The target was a DUF4440 domain-containing protein, and the binder was a nanobody directed at a site where a helix meets neighboring strands and loops. All structures and binding effects described here were predicted from computer-generated interfaces, not measured.

Target sequence: MFGLGEGPFMNSERDRDAENEILEVERKFGEAMIRNDADAIGRFLSDDWIIIDPDGSVIDRSRFLAVIKSGALKHEEMDSEDIRVRTYANTATVTAVTHSRTQYLGKEFTTHERATDVFAKQYGQWQCVLTHLTTLMKTT

Starting nanobody, numbered sequentially rather than by an antibody scheme: QLQLVESGGGLVQAGGSMRLSCAASGSFLFSTDGWHRQAPGKQRELVAAIDALEIYYDDSVKGRFTISRDNTKNTVYLQMNSLKVEDTAVYYCARKRYNLDGKEYWGQGTQVTVSS

The two are predicted to dock like this:
Amino acid sequence: MFGLGEGPFMNSERDRDAENEILEVERKFGEAMIRNDADAIGRFLSDDWIIIDPDGSVIDRSRFLAVIKSGALKHEEMDSEDIRVRTYANTATVTAVTHSRTQYLGKEFTTHERATDVFAKQYGQWQCVLTHLTTLMKTT
Amino acid sequence: QLQLVESGGGLVQAGGSMRLSCAASGSFLFSTDGWHRQAPGKQRELVAAIDALEIYYDDSVKGRFTISRDNTKNTVYLQMNSLKVEDTAVYYCARKRYNLDGKEYWGQGTQVTVSS
């Protein structure tokens, strides 16, 4: 049975609750990123999580967390807008436009990206299994 | 497209110093940058490498060569001090992006000649 109330315009209470839950997870995940707290970040990631950066490089969980923990990569500001959540039972996607100010090996740079996080609910917890980044460029 | 362009090579007397530069385009995040060299009749060998977590030097250059980055210019340097005739080689910079295919990108090389 699809949710109570049953039109495409009448979201079930369960669907809304799942969306609110994933939005809170995404918010806390972003807060851990801004703090550069590798242990806290890791608690949001599945063991097999990867991040695909805008040039197509695939970075695994251990490498990403090690670089944060070392201090080589430091997020200084990260703002998100146009946040969109879609849920499918135990899977969810979150997309957002992000603006970041970040330091790598002592050099500051900024990014403007559309980020996608894919979540799976495993053992009662939403874990991010994939992050994909696309550079957003202004047209002249 | 990732491009690497070396500069700074040339002729130098033994005991002298020289700085090589490798200007790169593209992302430097999660990359390993390195300098390799190839002397006539020898295999190309890794001289120094740098990434976010560590720096490597071949034993033959340790204490004499220093690898560094200027992230503002997306440029990798090799400072070579106390040069020896056996340091004579074509020096190549390389960037390896961290990914499953292990793809490496190479510059064209720059000649370093150390005269006695």
């Amino acid at each position: 049975m699809f949710g109570l109330g049953e039109g495409p315009f009448m979201n079930s209470e369960r669907d809304r609750d799942a969306e609110n839950e994933i939005l809170e997870v995404e918010r806390k995940f972003g807060e851990a990123m801004i703090r550069n707290d590798a242990d806290a970040i890791g608690r949001f990631l599945s063991d097999d999580w990867i991040i695909i950066d805008p040039d197509g490089s695939v970075i695994d969980r251990s490498r990403f967390l090690a670089v944060i923990k070392s201090g080589a990569l430091k997020h200084e500001e990260m703002d998100s807008e146009d946040i969109r959540v879609r849920t499918y039972a135990n899977t969810a996607t979150v997309t957002a436009v992000t603006h970041s100010r970040t330091q790598y090996l002592g050099k500051e740079f900024t990014t403007h990206e559309r980020a996608t996080d894919v979540f799976a609910k495993q053992y009662g917890q939403w874990q991010c299994v994939l992050t994909h980044l696309t550079t957003l460029m202004k047209t002249t | 497209q990732l491009q690497l362009v070396e500069s700074g090579g040339g002729l130098v007397q033994a005991g002298g110093s020289m700085r090589l530069s490798c200007a790169a385009s593209g992302s430097f995040l999660f990359s390993t940058d390195g300098w390799h060299r190839q002397a006539p009749g020898k295999q190309r060998e890794l001289v120094a490498a740098i990434d976010a977590l560590e720096i490597y030097y071949d034993d033959s250059v340790k204490g004499r060569f220093t690898i560094s980055r200027d992230n503002t210019k997306n440029t990798v340097y090799l400072q070579m001090n106390s040069l020896k005739v056996e340091d004579t080689a074509v020096y190549y910079c390389a960037r390896k992006r961290y990914n499953l295919d292990g793809k490496e990108y190479w510059g064209q090389g720059t000649q370093v000649t150390v005269s006695s």

The site combined hydrophobic and aromatic residues, including Ile59, Val67, Leu73, Tyr104 and Phe109, with the polar Asp55, Ser57 and Arg63. The nanobody approached it with CDR1 (positions 27 to 31 at the interface), CDR2 (51 to 53) and CDR3 (97 onward). Each variant was compared with its parent, the best design up to that point.

The first variant was Ser27Val/Tyr98Trp. The binder's Ser27 had rested against target Asp55, while Tyr98 lay against Ile59, Asp60 and Arg63 and hydrogen-bonded to Asp60. The variant was predicted to be a stronger binder and became the parent. Trp98 settled against Arg63 and Val67, whereas Val27 found no steady partner. Some contacts elsewhere were lost, including the salt bridge from binder Asp51 to Arg63. The larger indole ring may have covered the helix better, but neither replacement was tested alone.

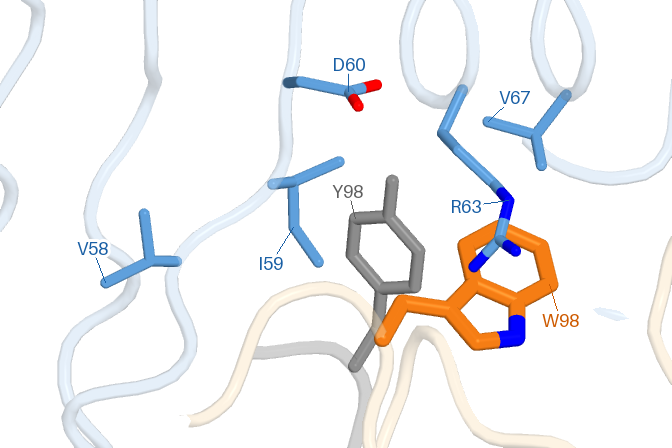
Tyr98Trp, with the old side chain in gray, the new one in orange, and target Val58, Ile59, Asp60, Arg63 and Val67 in blue. In every panel, a dashed line is a polar contact in that particular model; the text goes by what most predictions agree on, which may be fewer bonds.

Phe28Asn/Leu100Thr made two hydrophobic binder residues polar. Phe28 had only grazed target Asp55, as Leu100 had Val58. Predicted affinity turned out lower, and the variant had no reliable bound position. Such faint contacts did little to explain the loss, though either residue might have supported its loop.

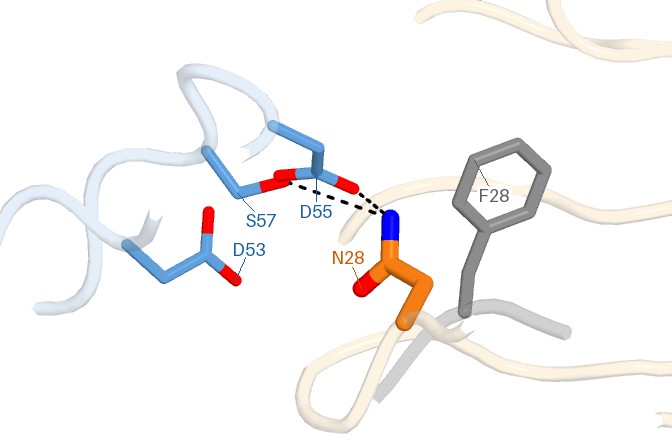
Phe28Asn beside target Asp53, Asp55 and Ser57.

Next came Phe30Leu/Arg97Ser. Phe30 had nestled among target Ile59, Leu73 and Tyr104, with a backbone hydrogen bond to Tyr104. Arg97 had formed a salt bridge with Asp55 and a hydrogen bond with Ser57. Once the pair was introduced, the modelled interaction weakened sharply, leaving no dependable arrangement. Leucine probably filled the hydrophobic patch less well, and serine had no charge to offer Asp55, so either could have been responsible.

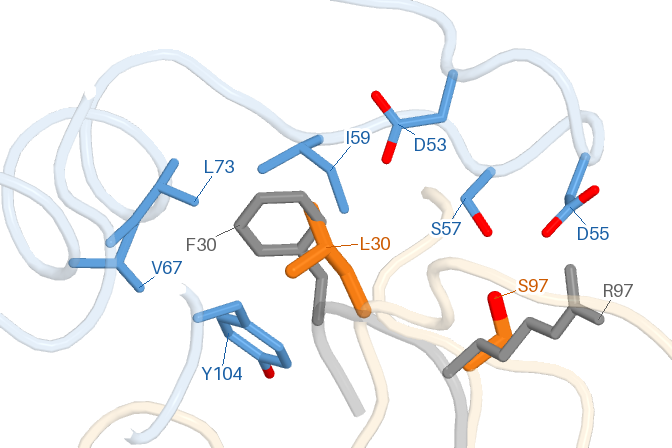
Phe30Leu/Arg97Ser among target residues including Asp55, Ser57, Ile59, Leu73 and Tyr104.

Leu53Ser/Trp98Ser changed the side facing the target's helix, where Leu53 had touched Ala66 and Val67, and Trp98 had covered Arg63 and Val67. Predicted engagement of the target waned greatly, and the nanobody could not be placed with confidence. The small, polar serines presumably left the helix's nonpolar surface uncovered.

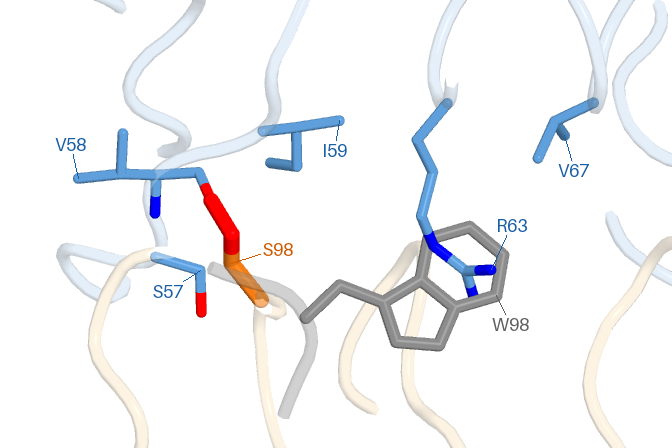
Trp98Ser with target Ser57, Val58, Ile59, Arg63 and Val67.

Leu29Gly/Leu53Tyr replaced one leucine that had leaned on target Tyr104 and another that had met Ala66 and Val67. This variant was computed to be a much weaker binder than its parent, with no convincing complex. Glycine may have cost packing and loosened CDR1, while tyrosine may have been too bulky beside the helix.

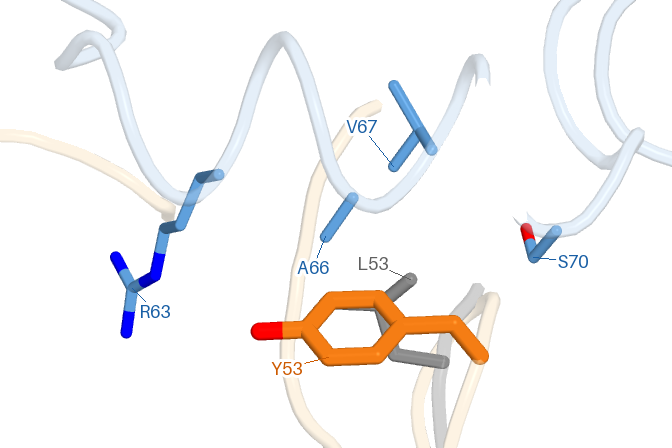
Leu53Tyr beside target Arg63, Ala66, Val67 and Ser70.

Leu29Ile/Phe30His altered neighbors in CDR1. Both had touched target Tyr104, and Phe30 had also reached Ile59 and Leu73. Computed affinity came out lower, and the new contacts were uncertain. Histidine kept a ring at position 30, but a smaller, more polar one that plausibly suited these hydrophobic partners less well. This pair alone could not separate its effect from the isoleucine's.

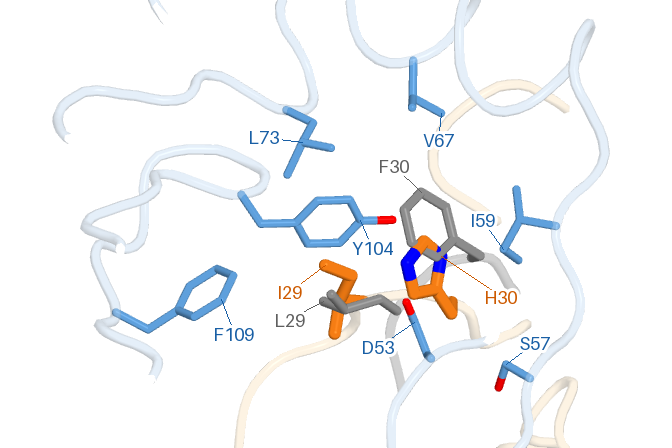
Leu29Ile/Phe30His among target residues including Ile59, Leu73, Tyr104 and Phe109.

In Phe28Asn/Leu53Trp, the outgoing phenylalanine had brushed target Asp55, and the leucine had sat against Ala66 and Val67. With both replacements in place, the predicted interaction weakened severely, and no trustworthy binding geometry emerged. Serine, tyrosine and tryptophan at position 53 had now all accompanied large losses. That suggested a need for a medium-sized aliphatic side chain, although each had come with another replacement.

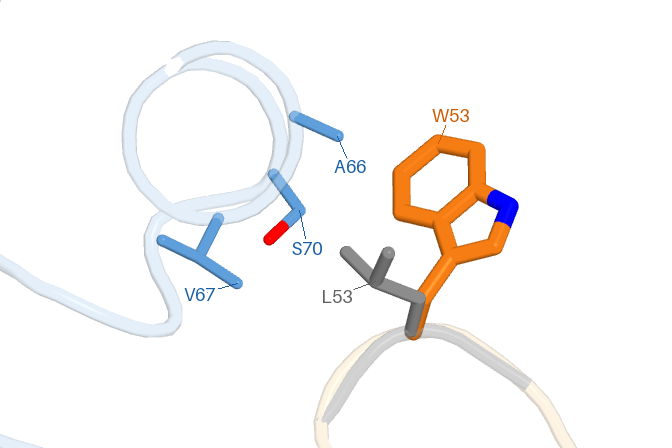
Leu53Trp laid onto the parent's pose, near target Ala66, Val67 and Ser70.

Phe30Pro/Asn99Leu exchanged the ring lying among target Ile59, Leu73 and Tyr104, along with an asparagine that had skimmed Val58. Modelled engagement fell steeply, without a well-defined complex. Proline lacks both an aromatic ring and a backbone NH, and it restricts loop shape, so it may have disturbed packing and the backbone hydrogen bond to Tyr104. The leucine's share was unknown.

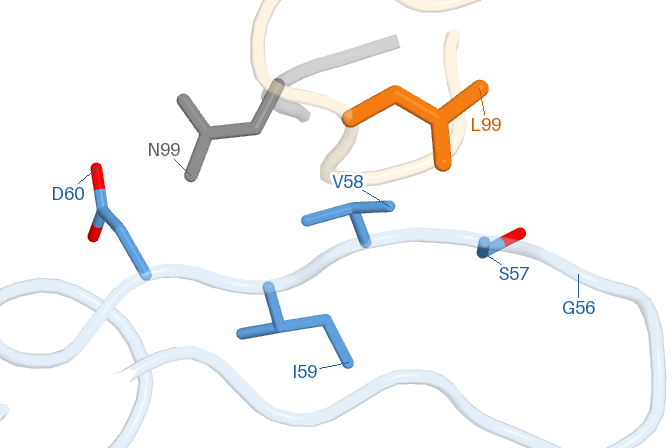
Asn99Leu alongside the target stretch from Gly56 to Asp60.

Arg97Glu/Leu100Tyr reversed the charge of the arginine that had bonded to target Asp55 and Ser57, and enlarged a residue that had scarcely reached Val58. The result was predicted to be a weaker binder, and its placement was unresolved. Repulsion between Glu97 and the target's Asp55 was a reasonable explanation, though the tyrosine could also have contributed.

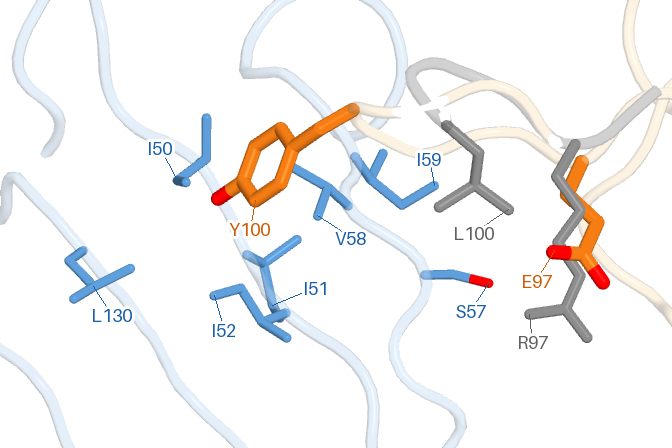
Arg97Glu/Leu100Tyr laid onto the parent's pose, with target residues including Ile52, Ser57, Val58 and Ile59.

Ser31Met/Asn99Gly involved residues with only glancing contacts, Ser31 to target Tyr104 and Asn99 to Val58. Predicted affinity turned out higher, and both replacements were carried forward. Met31 still hardly touched Tyr104, but Gly99 made a backbone-to-backbone hydrogen bond with Val58. Glycine's flexibility may have let CDR3 line up with the target strand, although a contribution from methionine could not be excluded.

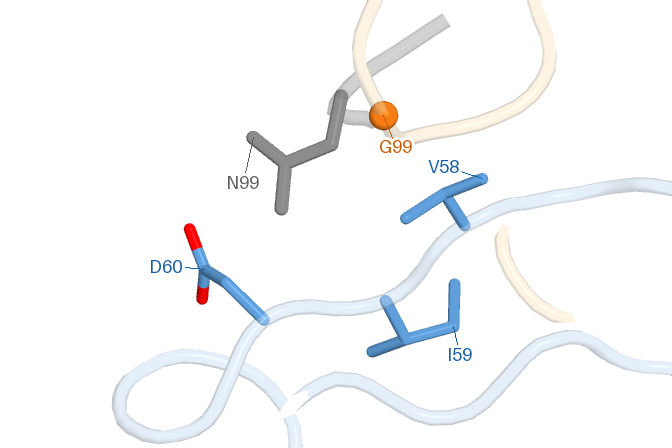
Asn99Gly next to target Val58, Ile59 and Asp60.

Leu29Ile was then tried alone, in a parent whose Leu29 lay against target Tyr104 and Phe109. Once it was introduced, the modelled interaction strengthened, making this the new parent. Ile29 kept the same partners, while binder Phe30 lost contact with Leu73 and Ala52 with Tyr104, so the contacts did not explain the gain. Isoleucine's branching near the backbone may have improved the fit. The result also pointed to histidine as the likelier problem in Leu29Ile/Phe30His, though the parents differed.

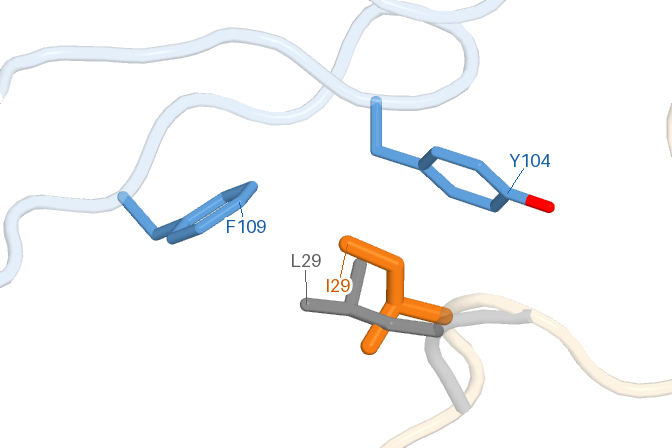
Leu29Ile with target Tyr104 and Phe109.

Ala52Met/Trp98Asp replaced an alanine that had touched target Leu105 and the tryptophan that had spanned Ile59, Arg63 and Val67. Computed engagement waned sharply, and no reliable contacts could be assigned. Aspartate could in principle pair with Arg63, but probably could not substitute for a broad ring over hydrophobic residues. Methionine may also have crowded Leu105.

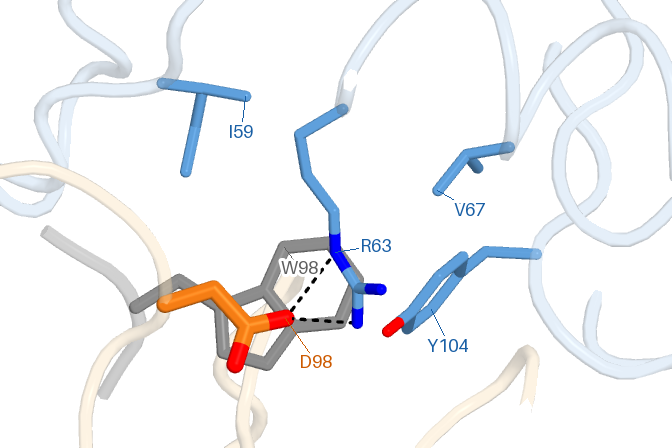
Trp98Asp among target Ile59, Arg63, Val67 and Tyr104.

Phe28Tyr added a hydroxyl to a ring that by now rested on target Tyr104 and Lys107. The variant was predicted to be about as effective a binder as the parent, which was retained. Tyr28 kept those partners, and binder Trp98 gained a backbone hydrogen bond with Val58. The ring seemed to do the work at position 28, with little use for the hydroxyl.

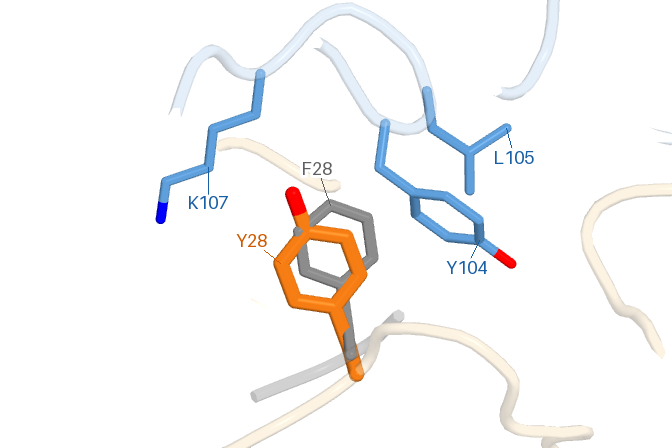
Phe28Tyr beside target Tyr104, Leu105 and Lys107.

Val27Ser/Lys103Trp restored the original serine in CDR1 and put a tryptophan in CDR3. Neither outgoing residue had made steady contact with the target. Predicted affinity turned out much higher, and the variant became the parent. Ser27 only brushed target Asp55, and Trp103 had no steady partner. Elsewhere, backbone hydrogen bonds appeared from binder Phe30 to Ser57 and from Trp98 to Val58. The benefit may therefore have come indirectly through loop shape, and could not be assigned to either replacement.

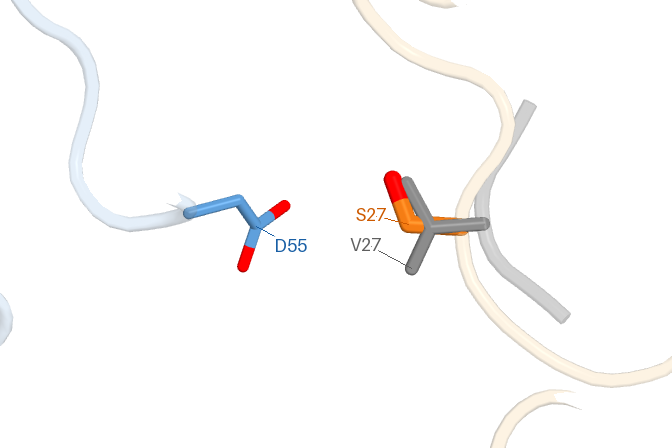
Val27Ser near target Asp55.

Ala52Phe/Trp98Leu enlarged the residue touching target Leu105 and shrank the one that had covered Ile59, Arg63 and Val67 while bonding to the backbone of Val58. With these replacements, the predicted interaction weakened greatly, and the bound arrangement became uncertain. Hydrophobicity alone was apparently not enough: leucine may have been too small at position 98, phenylalanine too large at 52, or both.

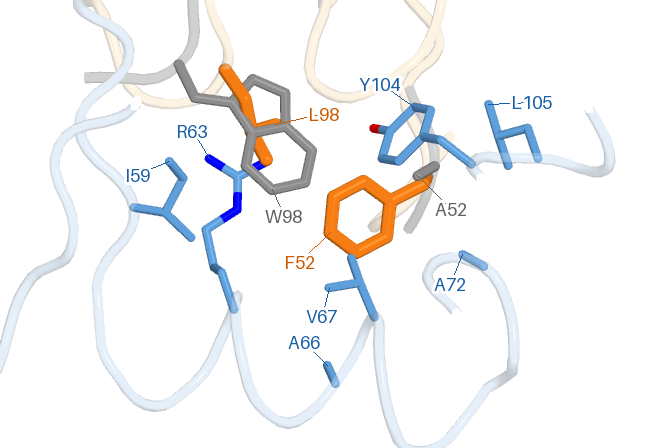
Ala52Phe/Trp98Leu laid onto the parent's pose, with target residues including Ile59, Arg63, Val67 and Leu105.

The best design overall carried Leu29Ile/Ser31Met/Tyr98Trp/Asn99Gly/Lys103Trp, with position 27 back at serine. Its interface was modelled with confidence, and it was predicted to bind far better than the starting nanobody.

Final sequence: QLQLVESGGGLVQAGGSMRLSCAASGSFIFMTDGWHRQAPGKQRELVAAIDALEIYYDDSVKGRFTISRDNTKNTVYLQMNSLKVEDTAVYYCARKRWGLDGWEYWGQGTQVTVSS

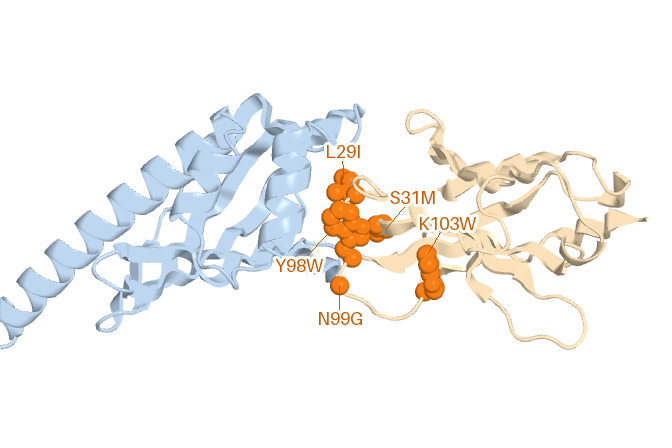
The final complex, with the target in pale blue, the binder in pale orange and side chains that differ from the start as orange spheres.

The predictions favored a binder that covered this target's hydrophobic surface with closely fitting side chains. In CDR1, that meant phenylalanine or tyrosine at 28 against target Tyr104 and Lys107, isoleucine at 29 against Tyr104 and Phe109, and phenylalanine at 30 among Ile59, Leu73 and Tyr104. The helix around Arg63 and Val67 was best served by leucine at 53 and tryptophan at 98, while a small alanine at 52 sat beside Leu105. Polar contacts completed the interface: binder Arg97 met Asp55, Asp51 paired with Arg63, and the CDR3 backbone bonded to Val58. Glycine at 99 with methionine at 31, and serine at 27 with tryptophan at 103, were favored as pairs, perhaps for their effect on loop shape.

The warnings were less certain because they came from paired replacements. Even so, the predictions argued against shrinking the rings at 30 and 98 or making them polar, putting asparagine at 28 or glycine at 29, adding bulk at 52, departing far from leucine's size at 53, and removing or reversing the positive charge at 97.